How can a small protein hold on to a surface that mixes small nonpolar side chains with charged and polar ones? The site on the transcriptional regulator NanR, from Comamonadaceae, poses this problem. Its helices present A109, A112 and I191 alongside the positive K113 and the negative D192, while its loops add M107, T108 and H193. A binder has to cover the nonpolar parts without leaving buried polar groups short of partners.

The target sequence is: MSDKESIESLEEHSLTDLIQREIEGMLVRGELVAGSRINEKRLAENLKVSRAPVREVTRALEQIGLVEIIRNRGVFVRNVNLKDVVAIFDIRMALARLAATEAARRMTAVSAKALGGLLERMDAASSAEEYLPLNLEFHRQIFLLSDNPRLAQLEISLSKELRLYRLRGLRSGNSMNTSKEEHREILAALIDHNPELAGRLFEQHILAGRDRFLSTVDRQEPPPPKRRGRPRKNPA

The starting design, a 69-residue minibinder, is: MKLLSLEEQRKRLRELGEELKEVRKSGDPEKIRKFYRKAYEFIFRIDVDDPDSRPIVEQLDIYINMLVR

This is the structural model for those sequences.
Amino acid sequence: MSDKESIESLEEHSLTDLIQREIEGMLVRGELVAGSRINEKRLAENLKVSRAPVREVTRALEQIGLVEIIRNRGVFVRNVNLKDVVAIFDIRMALARLAATEAARRMTAVSAKALGGLLERMDAASSAEEYLPLNLEFHRQIFLLSDNPRLAQLEISLSKELRLYRLRGLRSGNSMNTSKEEHREILAALIDHNPELAGRLFEQHILAGRDRFLSTVDRQEPPPPKRRGRPRKNPA
Amino acid sequence: MKLLSLEEQRKRLRELGEELKEVRKSGDPEKIRKFYRKAYEFIFRIDVDDPDSRPIVEQLDIYINMLVR
């Protein structure tokens, strides 16, 4: 079932979400690369929005390290620092361990049905595009079940930092099959009301996700020297 | 996976309730684990959005909570 509500529920399709999706699309299509300038005025014109929500999005992206705002020069896409990615996953592993530990203590019949349903949908998924939202929802449900909103807030923040890598990390078909088995083991431990095992399994699942991401990066062709955008550069 | 009729749901719930008494008295961790598995397998055969099933789902959670420490 889609999360799309009636036409009166515009909060789920905020202007900032639209703008962020367009920037993500440009990165996927190669229209933006590391070192590219983001032309906020042109982006606002193309999306038919004012410049204020565009600046709001680029400021949020700067806070998580995806862009750099240089006074009098503009907004630029930063290179990915693999040390930062590893550090983010290390934190996420600890958060996941705590979340599943507490979720196992709070497991209910309805929660088990919801998680089991997500597993069935993940089993049926045939592409990374179908799989990724289900995977994120499975994680989100465990964090919600932990009944610790501070913990959930931290995971949301870290997930925003990693969003641009997730599609790339799941392009390998092997990644989805291994991940499905890991989810089954986590749910089994949650259903057993076994906090220590559920915590370890969810932590290991995050670790496996890091390793899958890093192996994907390692197999890519050596990156070219600093890219200046596709057909055009954006000098000041 | 075939959904249970309401009459079958009520029968299964009563059977679980009787089993719970024995499981609680024993305190055996393995019997407790098997009870959780039966309870959760039961929920997969219930349409949880059916309002007639709501009291059954609520009672099942009560049974589970009686075993959780």

Nothing here is measured in a lab: every structure and outcome is computed. Each trial mutates the running best and is compared with it. Binder positions run up to 69, and every residue named with a number above 100 belongs to the target.

Problem: What does R33K+I64L do to the starting design?

Solution: It ranks lower, so the start remains the running best. R33 in helix 2 rests against D192, and I64 in helix 3 against H193. Lysine keeps the charge and leucine only moves a branch, yet the variant has no reliable modelled placement on the target, leaving the cause open.

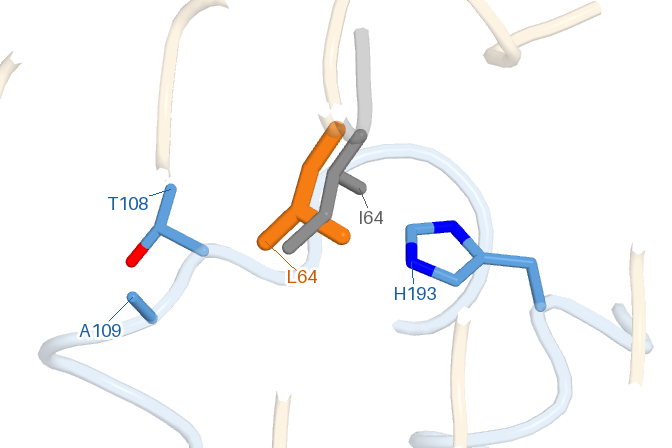
I64L near T108, A109 and H193, with the old side chain gray, the new one orange and target residues blue, as in all close-ups. Only one of the repeated predictions is pictured each time, with dashes for its possible hydrogen bonds; a bond that most other predictions lack is treated as absent in the text.

Problem: How does Y36F+I62K fare?

Solution: It is predicted to be helpful and becomes the running best. F36 in helix 2 lies against D192 and H193 as tyrosine did, suggesting that the hydroxyl is dispensable. Position 62 in helix 3 has no lasting target contact either way, and the backbone hydrogen bond between I43 and K113 disappears. These contacts do not explain the gain.

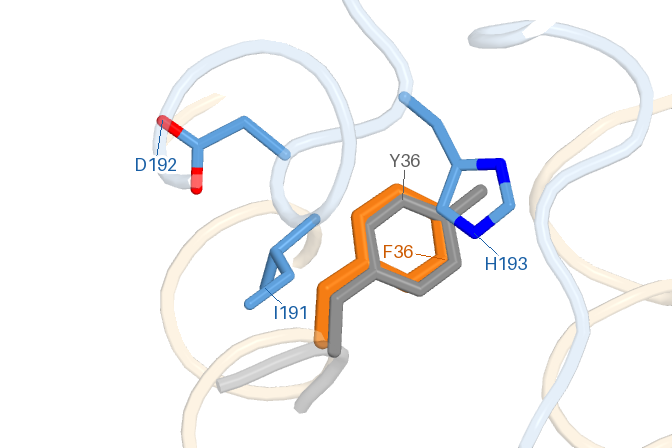
Y36F beside I191, D192 and H193.

Problem: What follows from Y40F+V68M?

Solution: The pair ranks far worse and is dropped. Y40 in helix 2 lies among M107, A109, A112, I191 and H193, hydrogen-bonding to H193 and the M107 backbone. Phenylalanine lacks the hydroxyl for such bonds, a plausible reason why no dependable complex emerges. However, methionine also replaces the compact V68, which touches H193 from the binder's tail.

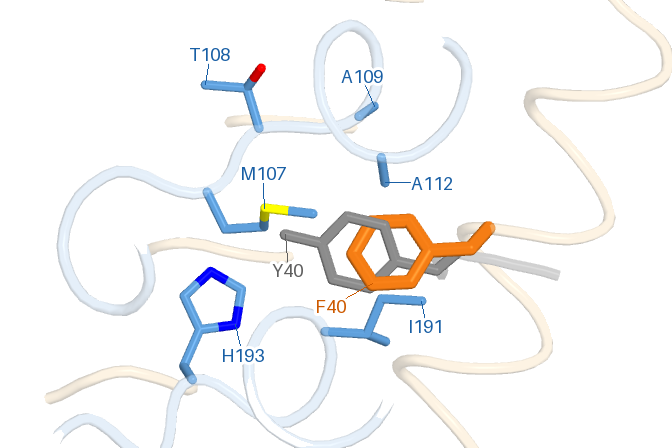
Y40F among M107, T108, A109, A112, I191 and H193.

Problem: What is the effect of R33Y+R37K?

Solution: It is predicted to diminish binding sharply and is not kept. Both helix 2 arginines meet the acidic D192, with R37 forming a salt bridge and also leaning on I191. The variant's position is uncertain, perhaps because tyrosine removes one positive charge while lysine holds the other on a shorter side chain.

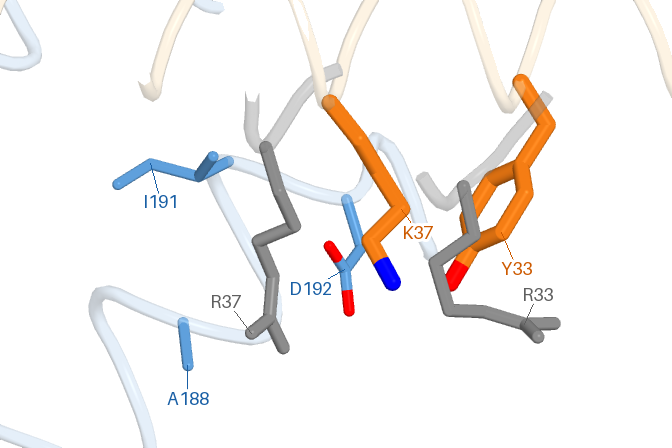
R37K and R33Y near A188, I191 and D192.

Problem: Where does F36W+I43L rank?

Solution: It ranks far lower and is set aside. In helix 2, F36 covers D192 and H193, while I43 sits on A109. Tryptophan needs more room and leucine branches differently, so either could spoil a close fit, but the modelled complex is too uncertain to tell.

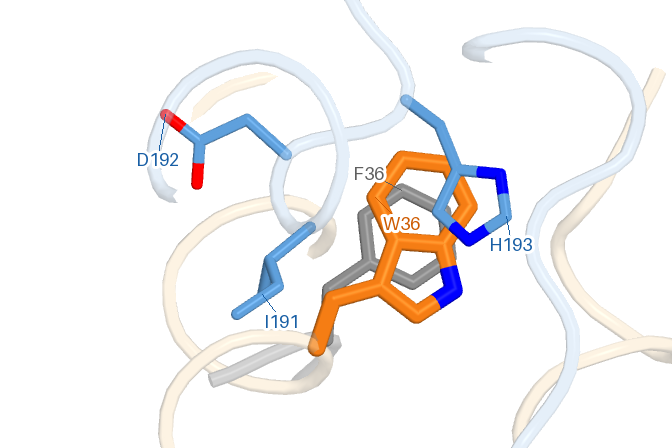
F36W beside I191, D192 and H193.

Problem: What happens with F36I+Y40P?

Solution: This trial ranks worse and is discarded. I36 and P40 both touch only I191, so the hydrogen bonds of Y40 are gone, and I64 also leaves H193. R33 gains a salt bridge to D192 and I43 regains its backbone bond to K113, apparently too little to compensate for losing both rings. Proline may also strain helix 2.

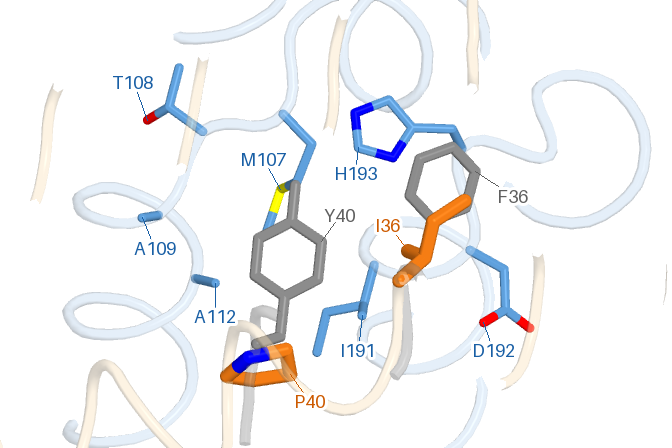
Y40P and F36I with M107, T108, A109, A112, I191, D192 and H193.

Problem: How does L20A+R33K+V57I compare?

Solution: It ranks higher, and all three mutations carry forward. K33 keeps a positive side chain against D192. Position 20 in helix 1 has no regular target contact, and position 57 in helix 3 only grazes A109 and V110, before and after. D61 stops packing against A109, and no contact change accounts for the improvement. Since R33K is tolerated here, I64L becomes the likelier culprit in the first trial, though the backgrounds differ.

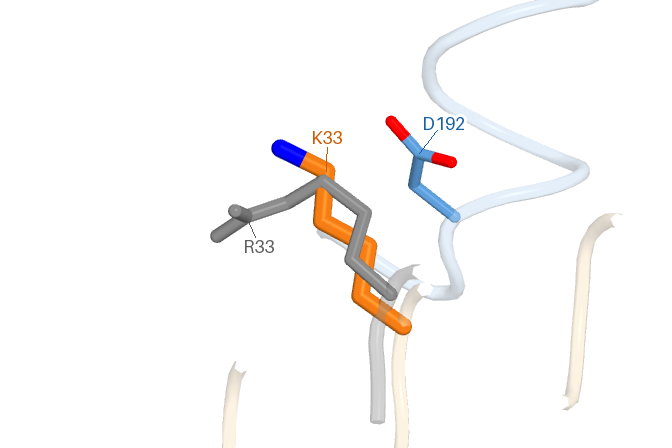
R33K beside D192.

Problem: What does I46R+L60S bring?

Solution: It is predicted to be very harmful, and the running best stands. I46, in the loop after helix 2, hydrogen-bonds to K113 through its backbone, and L60 in helix 3 rests on A109. Arginine adds positive charge near that lysine, while serine removes nonpolar cover from the alanine. Either might explain why the variant finds no convincing placement.

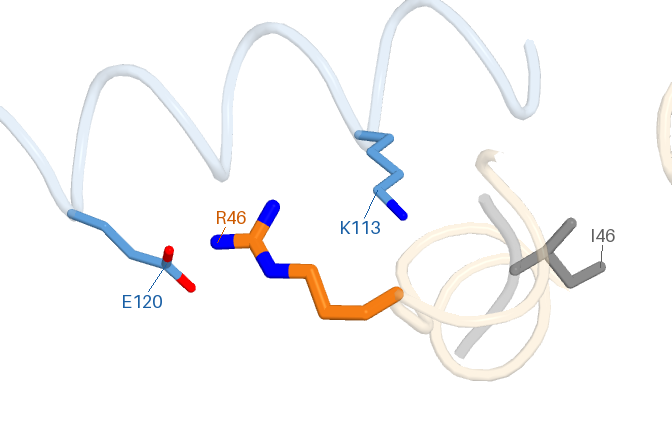
I46R near K113 and E120, with the variant laid onto the earlier design's pose.

Problem: How does the design respond to Y40L+I43F?

Solution: It ranks much worse, so neither mutation stays. Leucine cannot make Y40's hydrogen bonds to M107 and H193, and phenylalanine brings a bulky ring to where I43 fits against A109 and K113. With no trustworthy complex to inspect, lost bonds and crowding both remain possible causes.

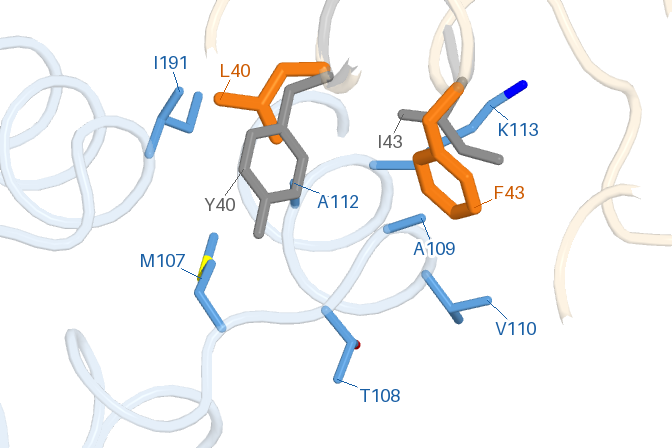
Y40L and I43F, laid onto the earlier design's pose, with M107, T108, A109, V110, A112, K113 and I191.

Problem: What comes of F36R+V68M?

Solution: The variant is predicted to bind far more weakly and is dropped. R36 touches D192 and hydrogen-bonds to its backbone, but gives up the phenylalanine's contact with H193. M68 still meets H193, and I43 recovers its backbone bond to K113. A ring may suit position 36 better than an extra charge, although V68M could equally be responsible.

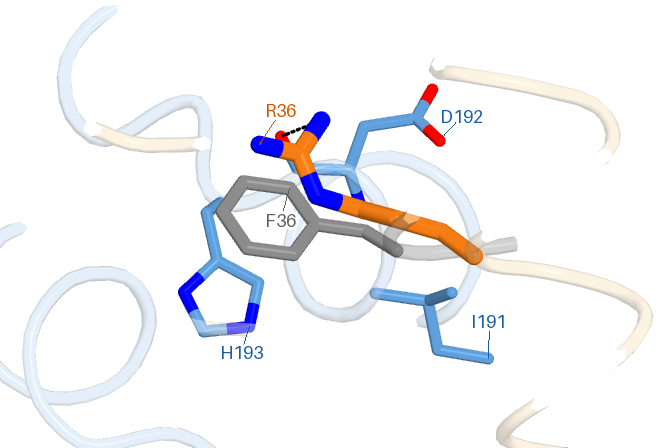
F36R beside I191, D192 and H193.

Problem: What does D61N+V68I do?

Solution: It ranks much lower and is not retained. In helix 3, N61 preserves the aspartate's hydrogen bond to the A109 backbone but loses its contact with T108. I68 touches H193 as valine did. A109 lies near the start of a target helix, where exposed backbone NH groups generally favor a negative partner, so losing the charge may matter. The extra bulk at 68 may also contribute.

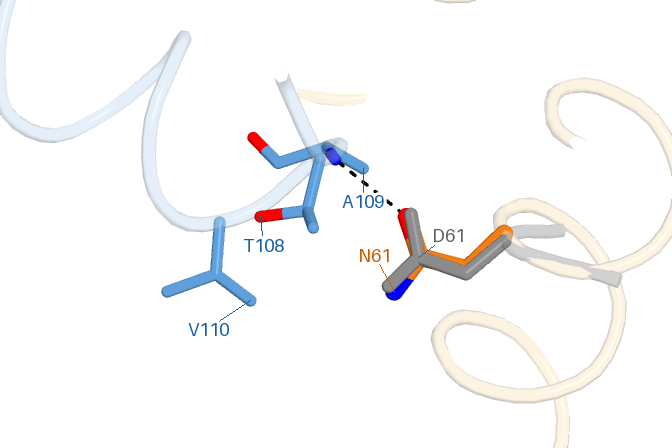
D61N near T108, A109 and V110.

Problem: What is the outcome of F44Y+S53A?

Solution: It is predicted to boost binding and becomes the running best. Y44 in helix 2 stays against K113 but no longer touches G116, and its hydroxyl makes no evident bond to the target. Position 53 has no persistent target contact as either residue. Alanine might steady helix 3, but the contacts offer no explanation.

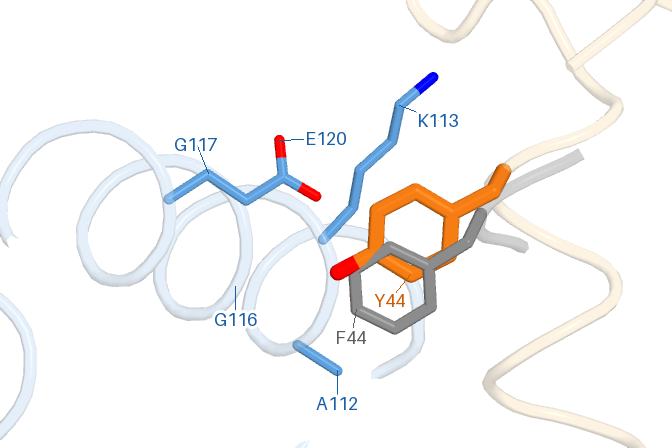
F44Y near A112, K113, G116, G117 and E120.

Problem: Where does K33R+R45H leave the design?

Solution: It ranks better, and both mutations are kept. The restored R33 lies against D192 as lysine did, and nearby R37 picks up a contact with I191. Position 45 in helix 2 has no consistent target contact before or after. The added packing may help, but neither mutation can take the credit alone.

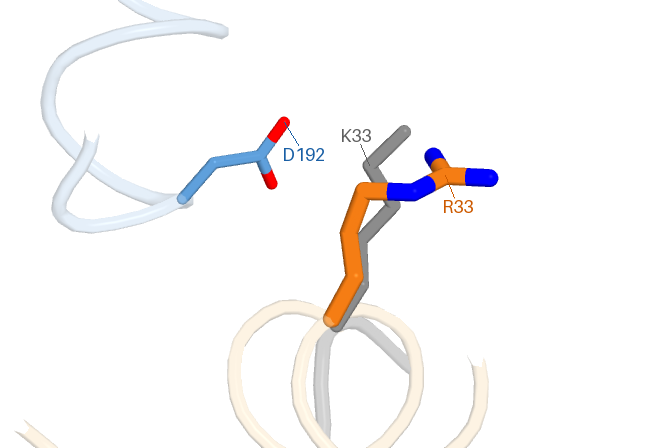
K33R beside D192.

Problem: How does Y40T+D61F turn out?

Solution: It is predicted to be strongly harmful and is set aside. Threonine has a hydroxyl but probably lacks the reach to link M107 and H193 as Y40 does. The phenylalanine side chain cannot take over D61's hydrogen bond to A109. Polar links from both helices are at stake, and the binder's placement becomes unreliable.

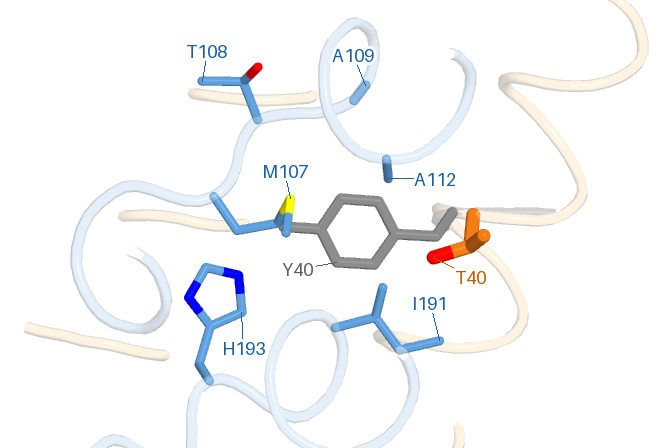
Y40T, laid onto the earlier design's pose, among M107, T108, A109, A112, I191 and H193.

Problem: What results from R33N+V68L?

Solution: The pair ranks far lower and is discarded. N33 still touches D192, L68 still touches H193, and I43 again bonds to K113 through its backbone, so the contacts do not explain the drop. Lost charge near D192 or a larger side chain at 68 could be responsible.

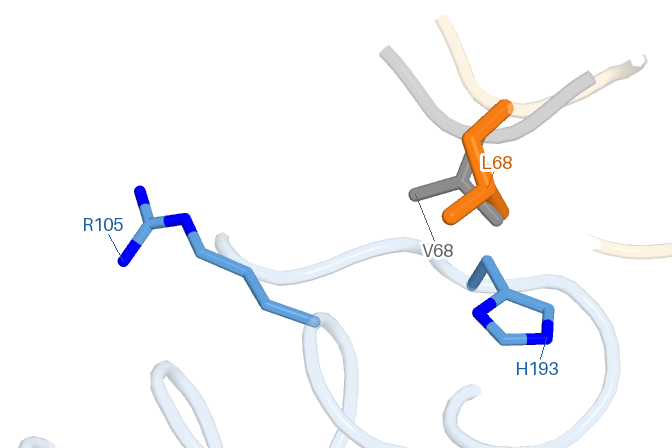
V68L near R105 and H193.

Problem: How does L60T+D61V perform?

Solution: It is predicted to diminish binding greatly, leaving the running best unchanged. Threonine offers less nonpolar surface than L60 does to A109, and valine lacks the carboxylate D61 presents to that residue's backbone. Both also favor helices less than leucine does, which may add to the lack of a well-defined complex.

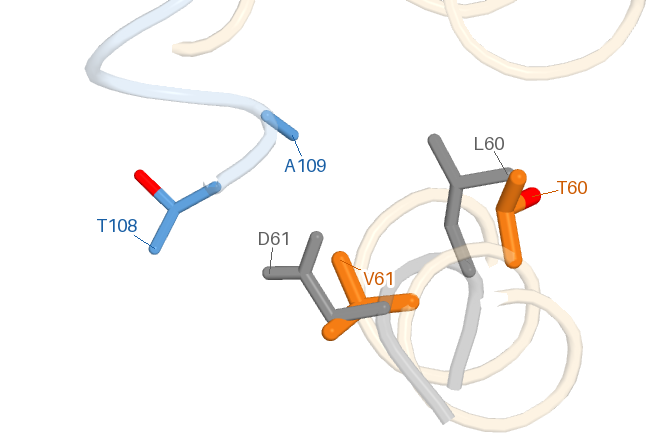
D61V and L60T beside T108 and A109.

Problem: What happens with R33L+Y40P+L60R?

Solution: It ranks far worse and is not kept. Leucine removes a positive charge beside D192, proline removes Y40's ring and hydroxyl, and arginine brings charge to the nonpolar contact with A109. No credible placement emerges, and the effects cannot be separated.

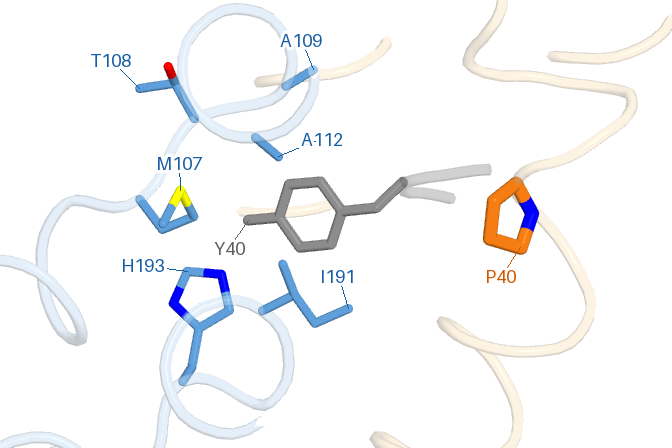
Y40P, laid onto the earlier design's pose, among M107, T108, A109, A112, I191 and H193.

The overall best comes from the K33R+R45H trial. It ranks far higher than the start, has a confidently predicted interface, and carries L20A+Y36F+F44Y+R45H+S53A+V57I+I62K.

Its sequence is: MKLLSLEEQRKRLRELGEEAKEVRKSGDPEKIRKFFRKAYEFIYHIDVDDPDARPIIEQLDKYINMLVR

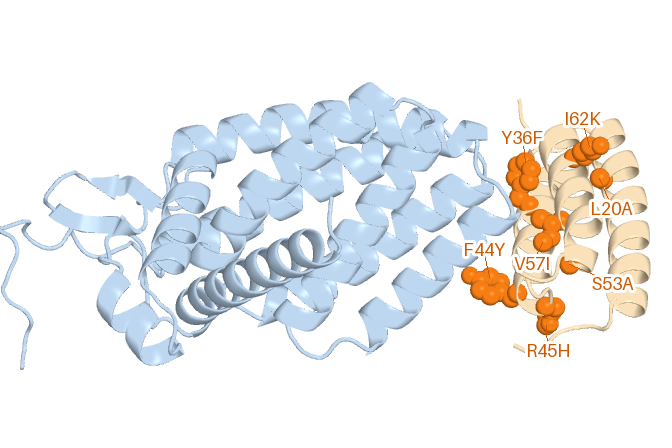
The final complex, with the target pale blue, the binder pale orange and side chains that differ from the start shown as orange spheres.

What, then, does this target want? Since mutations always come in groups, each preference is an inference. The predictions favor tyrosine at binder position 40, spanning the nonpolar patch and hydrogen-bonding to M107 and H193. Near D192 they favor arginine at 37, arginine or lysine at 33, and phenylalanine at 36, which also covers H193.

Around A109 they favor nonpolar I43 and L60, with aspartate at 61 bonding to the target backbone. K113 is met by an aromatic ring at 44 and the backbone of I46, while I64 and a compact V68 rest on H193.

Designs rank lower when they replace Y40 or D61, lose positive charge at 33, make 60 polar, put tryptophan, isoleucine or arginine at 36, or enlarge 68. The predictions favor keeping these anchors intact, with conservative aromatic swaps and changes away from the main contacts.